# Designing a minibinder for an Asp23/Gls24 family protein

An exposed strand edge poses a chemical problem: its backbone needs hydrogen-bond partners, while the oily and charged side chains around it need very different company. A binder has to satisfy them all at once. Our site lies on an Asp23/Gls24 family envelope stress response protein from Sulfobacillus harzensis, and the binder has 94 residues.

Target sequence: MPTIHIANDVIAEIAALAATEVEGVKGLAGGVASGLNDMLGRRSQSRGVRVDVEDRQVDLAVSLTVKYGVRIPEVAQKVQEHVKAQVERTTGLVVRTVDIHIQGVAFKTDEQADKQGG

Starting binder: SLEEAEDEAFLERMEEVGAQLVDFMGFDGEPEIERDGNVITVSIDGREVFTIEADLERRRARWRMSPDYDRRNYDVDMEIDENFILRATIRRRL

Predicted starting complex, target first:
């Protein structure tokens, strides 16, 4: 029984765009099924953003990758601030949390033939 | 033994991860890496900035920033998985 449906995919799109606008963000991670977004598929998720809305409050989880060499805390904080601001401005909802999940930061592997024994 | 060699290789790799995390976390200065058992301590100018505690059974590690760091604006949890991929969760306190 839905009582309020502010299109979660719209919220996710706003958050995704906002996240990618931040310097240091390489892209959103965990994009799934974007090539299969037919009418039978799920269009409710933008890649790498999960949205949970209750009583006009929004919790967001943004999965992203960052450019090599960035200062992770600075980028994450800027993403959180920008996403919160853009979602609140555009939707009128209150953003309660913006969790940033930084995925797949690969460490430099100057021994890439490396670790053959272990 | 083979198990000991594998453990040592994993820990050596984690020391390399610790050195790289200095840059990712925005610390300035040359890291000083010390290892005691399964705990790797990273210091700059003689001050601990963070530790990495390795779980040799699971081939994972947990990062912990020095308590001296300012956390007023955010909390950070970071883990390094068995494939040496960093996952970080950052929550801003509002």
């Amino acid at each position: 029984m839905p009582t309020i449906h502010i299109a979660n995919d719209v919220i996710a799109e706003i958050a995704a765009l906002a996240a990618t606008e931040v310097e240091g963000v390489k892209g959103l991670a965990g994009g799934v099924a974007s090539g299969l977004n037919d009418m039978l598929g799920r269009r409710s998720q933008s890649r790498g953003v999960r949205v949970d809305v209750e009583d006009r409050q929004v919790d967001l989880a943004v999965s992203l990758t960052v450019k090599y060499g960035v200062r992770i805390p600075e980028v994450a904080q800027k993403v959180q601030e920008h996403v919160k601001a853009q979602v609140e401005r555009t939707t009128g909802l209150v953003v309660r949390t913006v969790d940033i999940h930084i995925q797949g930061v690969a460490f430099k592997t100057d021994e890439q033939a490396d670790k053959q024994g272990g | 033994s083979l198990e000991e060699a594998e453990d040592e290789a994993f820990l050596e790799r984690m020391e390399e991860v610790g050195a790289q995390l200095v840059d990712f976390m925005g610390f300035d200065g040359e890291p000083e890496i010390e290892r005691d058992g399964n705990v790797i301590t990273v210091s700059i100018d003689g001050r601990e900035v963070f530790t990495i505690e390795a779980d040799l059974e699971r081939r994972r590690a947990r990062w912990r920033m020095s308590p001296d760091y300012d956390r007023r604006n955010y909390d950070v949890d970071m883990e390094i998985d068995e494939n040496f991929i960093l996952r970080a969760t950052i929550r801003r306190r509002l």

The structures and outcomes here all come from computational prediction, and real binding may differ.

The binder's sixth strand pairs with the target strand running from Ile100 to Val105, while the binder's first helix lies against the target's Ile72, Pro73 and Phe107. Every change is made in the binder, and each variant is compared with the parent sequence, the best design up to that point.

1. Would Q20D, F84M and R91S be predicted to help or hurt? Binder Gln20 rests against target Phe107 and Lys108 and hydrogen-bonds to the latter's backbone, Phe84 grazes target Val105 and Phe107, and Arg91 forms a salt bridge with target Asp99. They hurt: the variant has no reliable predicted placement. Aspartate may be too short to replace glutamine, and serine cannot supply arginine's charge.

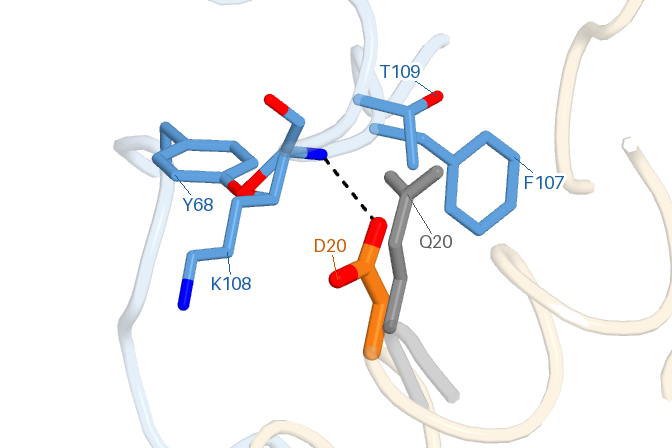
Q20D beside target Tyr68, Phe107 and Lys108, with the old side chain gray, the new one orange and target residues blue. The close-ups each come from a single predicted structure, whose polar contacts are dashed; the text goes by what most predictions agree on, which may be fewer bonds.

2. What is the expected affinity change for F24N, T89S and I90V? Binder Phe24 nestles among target Tyr68, Ile72, Val105 and Phe107, Thr89 hydrogen-bonds to target His101, and Ile90 touches target Ala76 and Ile102. A decrease is expected, and the docking becomes uncertain. All three replacements are smaller, and polar asparagine seems a poor match for such oily neighbors.

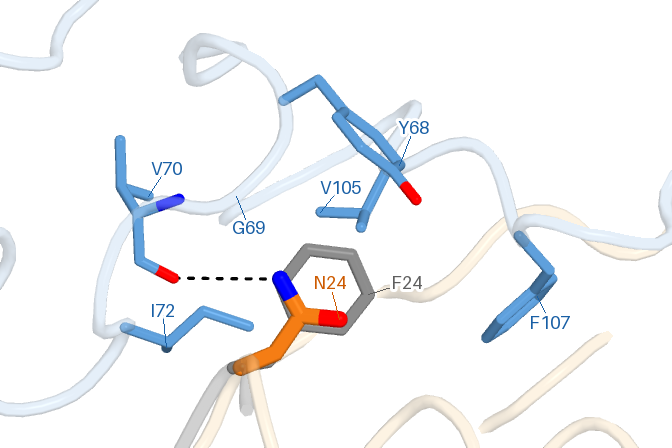
F24N with target Tyr68, Ile72, Val105 and Phe107.

3. Is the combination R87I, A88I and I90V a predicted upgrade? Binder Arg87 brushes target Ile102 and Gln103, Ala88 pairs its backbone with target Ile102, and Ile90 leans on target Ala76 and Ile102. No, it is a large downgrade, with no dependable complex. Branched side chains usually suit strands, so the trouble may be local fit, perhaps crowding at 88.

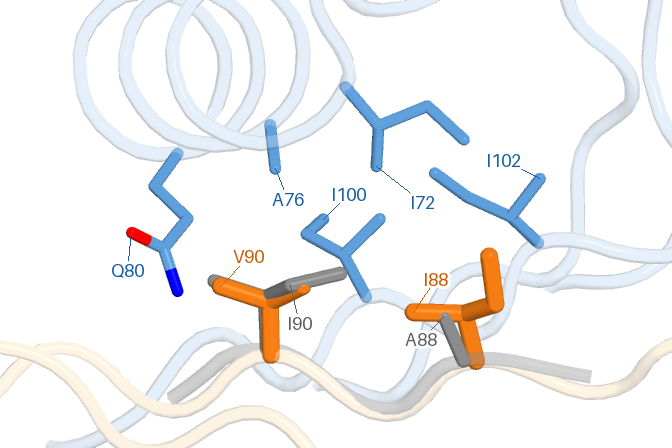
I90V and A88I near target Ile72, Ala76, Ile100 and Ile102.

4. By our best estimate, do L21P and I90P strengthen, weaken or preserve binding? Binder Leu21 touches target Phe107, and the backbone of Ile90 bonds to target Ile100 and Gln80. They weaken it, by this estimate, and leave the binding position unresolved. Proline lacks a backbone NH, so it probably disturbs both the helix and the strand pairing.

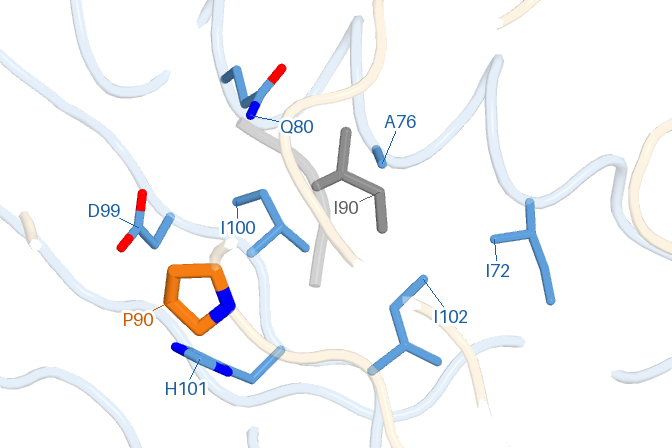
I90P, laid onto the earlier design's pose, with target Ala76, Gln80, Ile100 and Ile102.

5. Would F24M and E82A be worth keeping for binding? Binder Phe24 contacts target Tyr68, Ile72, Val105 and Phe107, while Glu82 sits in a loop with no lasting target contact. Yes, predicted binding improves, and this becomes the parent sequence. Met24 gives up Tyr68 but keeps the rest, including a backbone hydrogen bond to Ile72. Binder Glu16 also stops sitting close to the like-charged target Asp110. Flexible methionine may fit more comfortably, though the removal of Glu82's charge could contribute too.

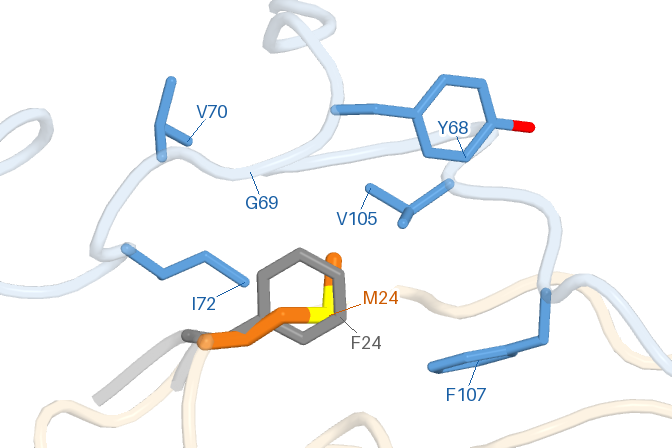
F24M among target Tyr68, Ile72, Val105 and Phe107.

6. Should we expect G26E, N73Y and I85E to help or hurt? The backbone of binder Gly26 bonds to target Arg71, Asn73 skims target Gln77, and Ile85 covers target Gly104 and Ala106. They hurt badly in the prediction. Glu26 touches target Arg71 and Pro73 and bonds to the backbone of target Glu74, but that brings like charges together. Tyr73 reaches target Pro73, while Glu85 loses Ala106, and the salt bridge from binder Asp28 to Arg71 disappears. The electrostatic costs plausibly outweigh the new contacts.

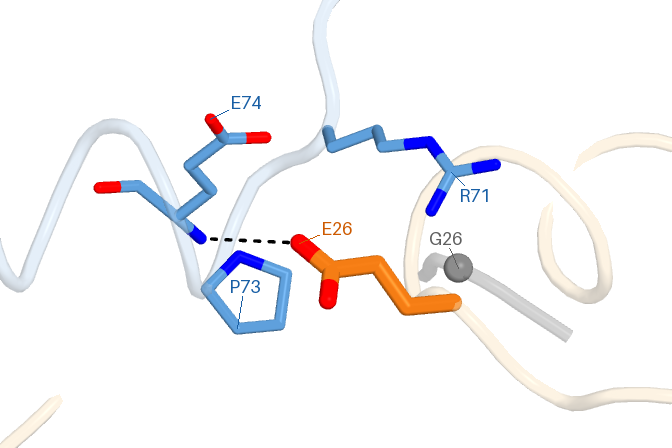
G26E next to target Arg71, Pro73 and Glu74.

7. How is affinity expected to move with L21V, M25L and R91Y? Binder Leu21 meets target Phe107, Met25 meets target Pro73, and Arg91 pairs with target Asp99. A large decrease is predicted, and no convincing arrangement emerges. Tyrosine cannot form the salt bridge, and the reshaped helix side chains may miss their partners.

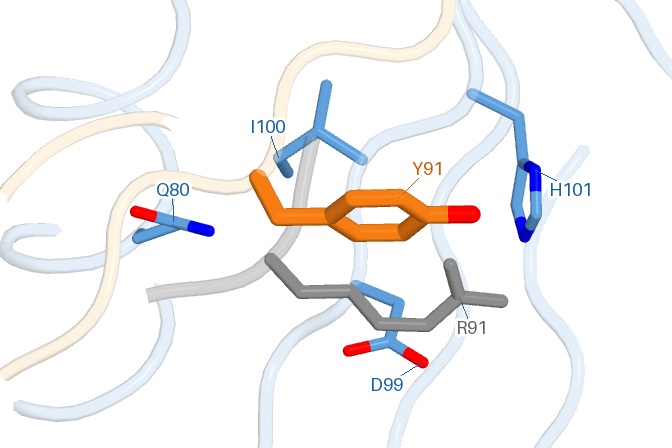
R91Y, superimposed on the earlier design's pose, near target Asp99 and His101.

8. Do I85V, R87K and I90L make a predicted upgrade? Binder Ile85 lies over target Gly104 and Ala106, Arg87 grazes target Ile102 and Gln103, and Ile90 contacts target Ala76, Gln80, Ile100 and Ile102. No, a steep downgrade. Val85 loses Ala106, and Lys87 only brushes Ile102. Leu90 keeps Ala76 and the backbone bond to Ile100, and gains target Ile72, but loses Ile102 and Gln80. These small losses may add up, though they hardly explain so large a drop.

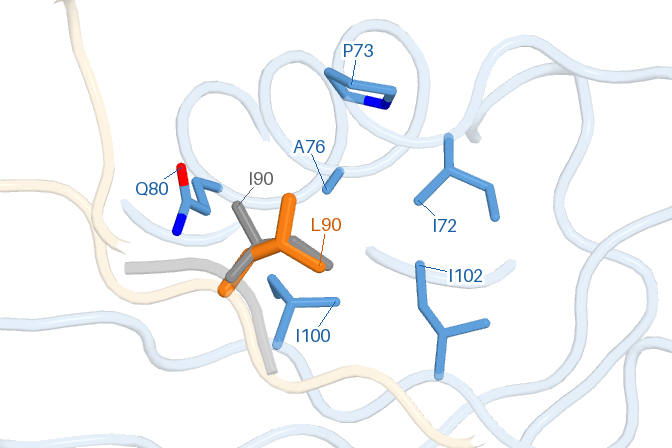
I90L with target Ile72, Ala76, Gln80, Ile100 and Ile102.

9. Are V17I, Y74V and L86V likely to strengthen, weaken or preserve binding? Binder Val17 touches target Phe107, and Tyr74 rests on target Pro73. Leu86 lies against target Val105 and Phe107, with backbone bonds to Gly104 and Val105. They weaken it greatly, by this estimate, and the binder's position is in doubt. Valine at 74 and 86 may fall short of the surfaces that the longer residues cover.

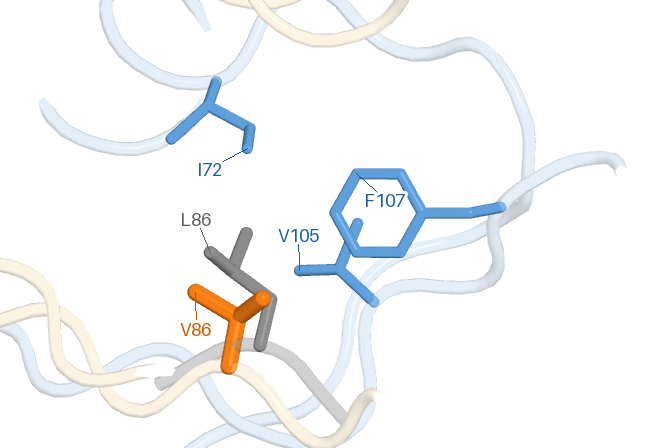
L86V facing target Ile72, Val105 and Phe107.

10. If I80S and I90L were adopted, would binding benefit? Binder Ile80 touches target Phe107, while Ile90 sits against target Ala76 and Ile102. No, predicted binding declines sharply, with no trustworthy docking. Serine removes an oily partner for Phe107 and might loosen the binder's own fold, though its effect cannot be separated from that of Leu90.

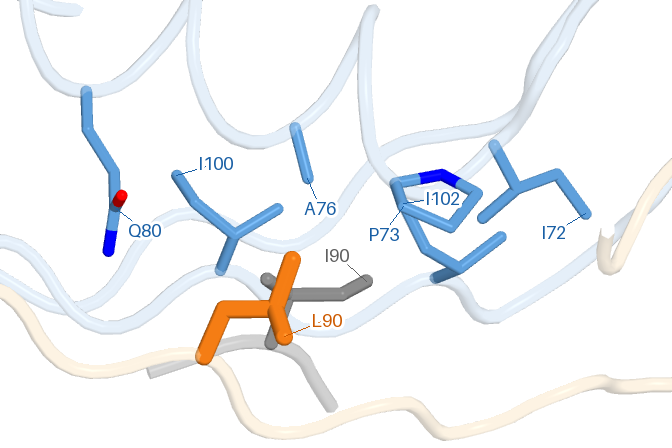
I90L amid target Ile72, Pro73, Ala76 and Ile102.

11. Would Q20W and R92V help or hurt the modelled interaction? Binder Gln20 touches target Phe107 and bonds to the backbone of target Lys108, and Arg92 forms a salt bridge with target Glu81. They hurt a great deal, and the modelled complex is unreliable. Tryptophan may be too bulky for glutamine's place, while valine gives up the charge and probably offers little reach in return.

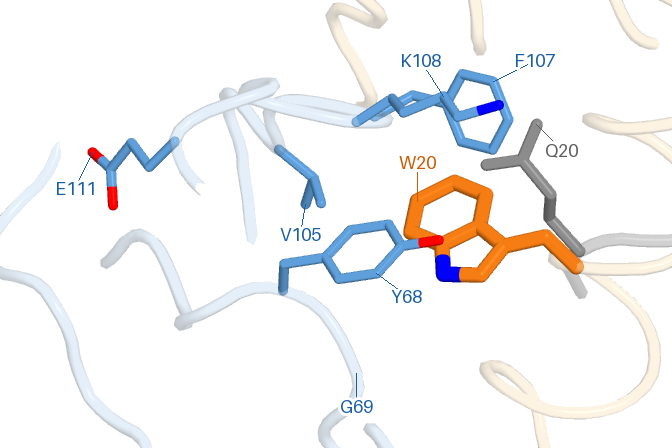
Q20W near target Tyr68, Phe107 and Lys108.

12. What affinity change is expected from L21F and M25I? Binder Leu21 and Met25 sit against target Phe107 and Pro73, respectively. A large decrease is expected, with no settled binding position. Both replacements are still hydrophobic, which suggests that shape matters on this helix face.

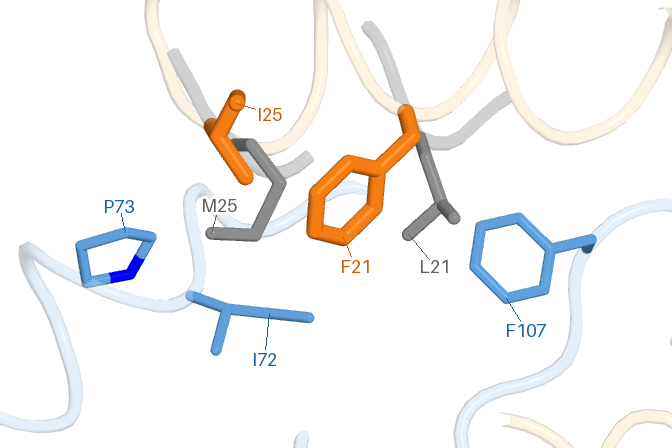
M25I and L21F with target Ile72, Pro73 and Phe107.

13. Does the prediction make L21Y, I80Y and F84N an upgrade? Binder Leu21 and Ile80 both touch target Phe107, and Phe84 skims target Val105, Ala106 and Phe107. No, a major downgrade, without a credible placement. The tyrosines may overfill the space around Phe107, while asparagine removes a hydrophobic neighbor.

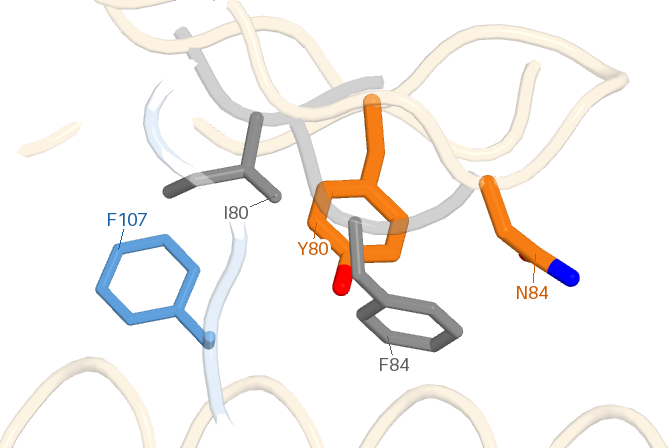
F84N and I80Y, overlaid on the earlier design's pose, beside target Phe107.

14. What is our best estimate for binding with E16D, Y74K and A88L? Binder Glu16 has no consistent target contact, Tyr74 lies on target Pro73, and Ala88 pairs its backbone with target Ile102. It weakens considerably, by this estimate. Asp16 grazes target Thr109 and Gln112, and Lys74 keeps only a faint touch on Pro73. Leu88 adds side-chain contact with target Ile72 and Ile102, but binder Ile90 loses Ile102 and Ile85 loses target Ala106. The larger residue at 88 may be displacing its neighbors.

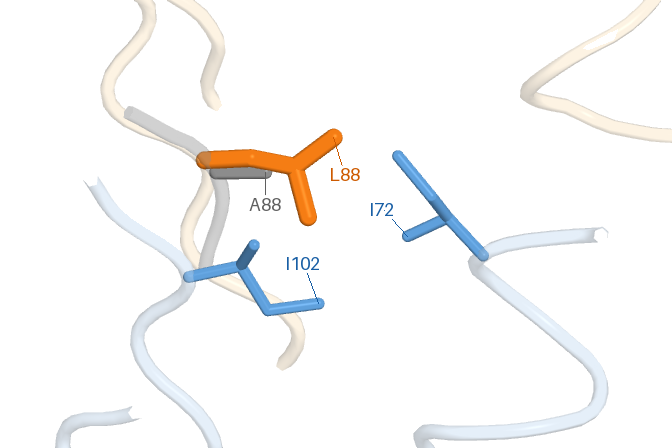
A88L against target Ile72 and Ile102.

15. Would R87N, I90L and R92F earn a place in the binder? Binder Arg87 brushes target Ile102 and Gln103, Ile90 touches target Ala76 and Ile102, and Arg92 pairs with target Glu81. Yes, predicted binding improves, giving a new parent sequence. Asn87 hydrogen-bonds to the backbone of target Gly104, and Leu90 touches target Pro73 and Ala76. Phe92 trades the salt bridge for contact with target Ala76, Gln77, Gln80 and Ile100, plus a backbone bond to Val98. Binder Leu94 also bonds to target Arg96's backbone. Since I90L appears in two poorer variants, the other changes are likelier sources of the gain, although neither is tested alone.

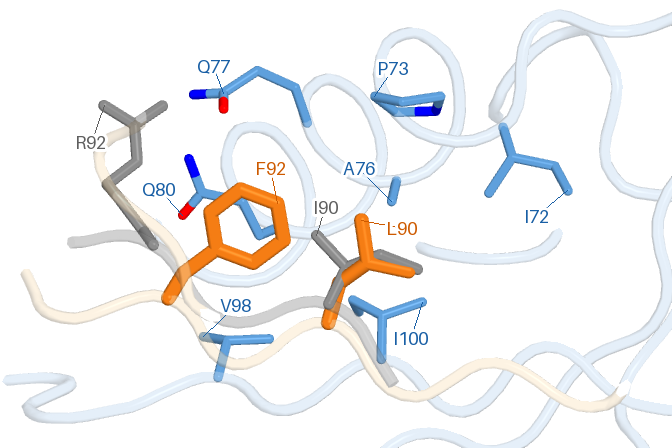
I90L and R92F with target Pro73, Ala76, Gln77, Gln80, Val98 and Ile100.

16. Are Q20E, M24F and A88V predicted to help or hurt? Binder Gln20 meets target Phe107 and Lys108, Met24 touches target Val105 and Phe107, and Ala88 pairs with the backbone of target Ile102. They hurt. Glu20 keeps glutamine's contacts, Phe24 recovers side-chain contact with target Tyr68 and Ile72, and Val88 also reaches Ile72. The contacts alone do not explain the decline, though crowding around Ile72 or the added charge might.

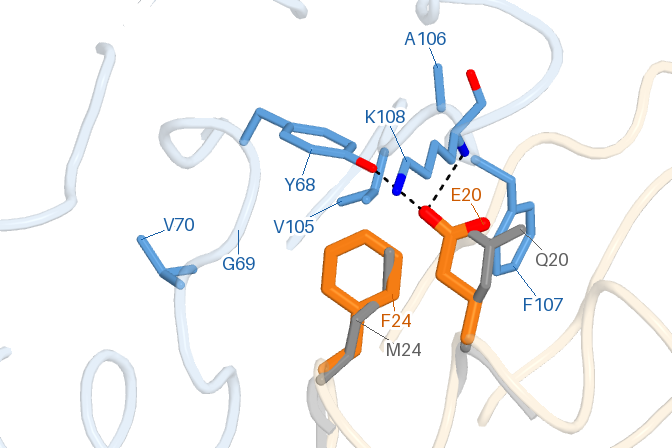
M24F and Q20E near target Tyr68, Val105, Phe107 and Lys108.

17. What is the expected affinity change for I44V, L86M and L90I? Binder Ile44 makes no regular target contact, Leu86 lies against target Val105 and Phe107, and Leu90 touches target Pro73 and Ala76. An increase is expected, and all three changes are kept. Met86 retains leucine's contacts and backbone bonds, Ile90 keeps Ala76 but releases Pro73, and Val44 stays off the interface. Binder Glu16, which has returned near target Asp110 in the parent sequence, no longer sits close to it, while Phe92 loses target Val98 and Ile100. Subtler packing or reduced repulsion may be responsible, but the contacts leave this open.

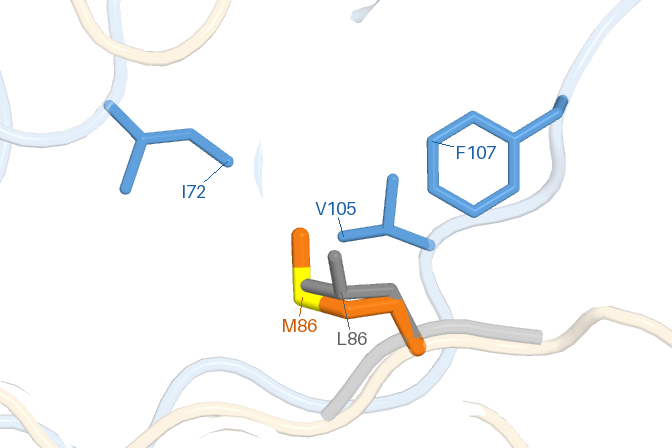
L86M with target Ile72, Val105 and Phe107.

This last variant is the best overall. It carries F24M, I44V, E82A, L86M, R87N and R92F, with isoleucine restored at 90. Its interface is predicted with confidence, and it is expected to bind far better than the starting design.

Final binder: SLEEAEDEAFLERMEEVGAQLVDMMGFDGEPEIERDGNVITVSVDGREVFTIEADLERRRARWRMSPDYDRRNYDVDMEIDANFIMNATIRFRL

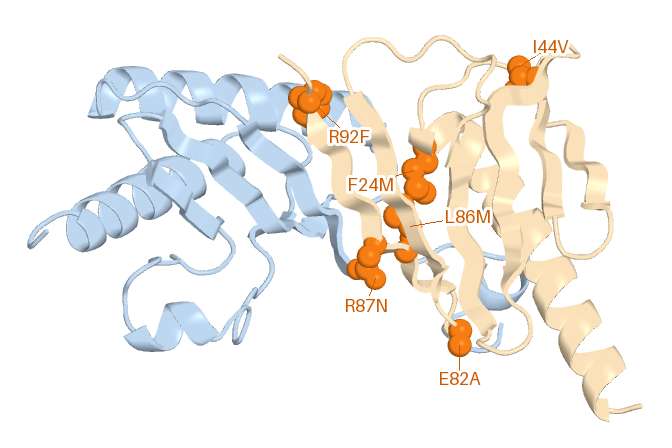
The whole final complex, with the target pale blue, the binder pale orange and side chains that differ from the start as orange spheres.

So what does this target want? Because the changes come in groups, preferences at single positions are inferences. The predictions favor an intact binder strand, with backbone bonds from positions 86, 88 and 90 to target Gly104, Val105, Ile102 and Ile100. Along it, they favor isoleucine at 85, methionine at 86, a short hydrogen-bonding asparagine at 87, small alanine at 88 and isoleucine at 90, where leucine can also be tolerated. Binder Thr89 and Arg91 suit target His101 and Asp99, and an aromatic ring at 92 covers the target helix around Ala76, Gln77 and Gln80.

Around target Phe107, the predictions favor moderately sized hydrophobic side chains, namely binder Val17, Leu21, Met24 and Met86, with neutral Gln20 bonding to the backbone of target Lys108. Binder Met25 and Tyr74 cover target Pro73, and binder Asp28 complements target Arg71.

The poorer variants suggest avoiding proline in the helix or pairing strand, extra bulk at 88, new aromatic rings or small polar residues around target Phe107, and negative charge near target Glu74. Above all, the predictions favor side chains that fit alongside the backbone pairing, since added contacts alone do not reliably make a better design.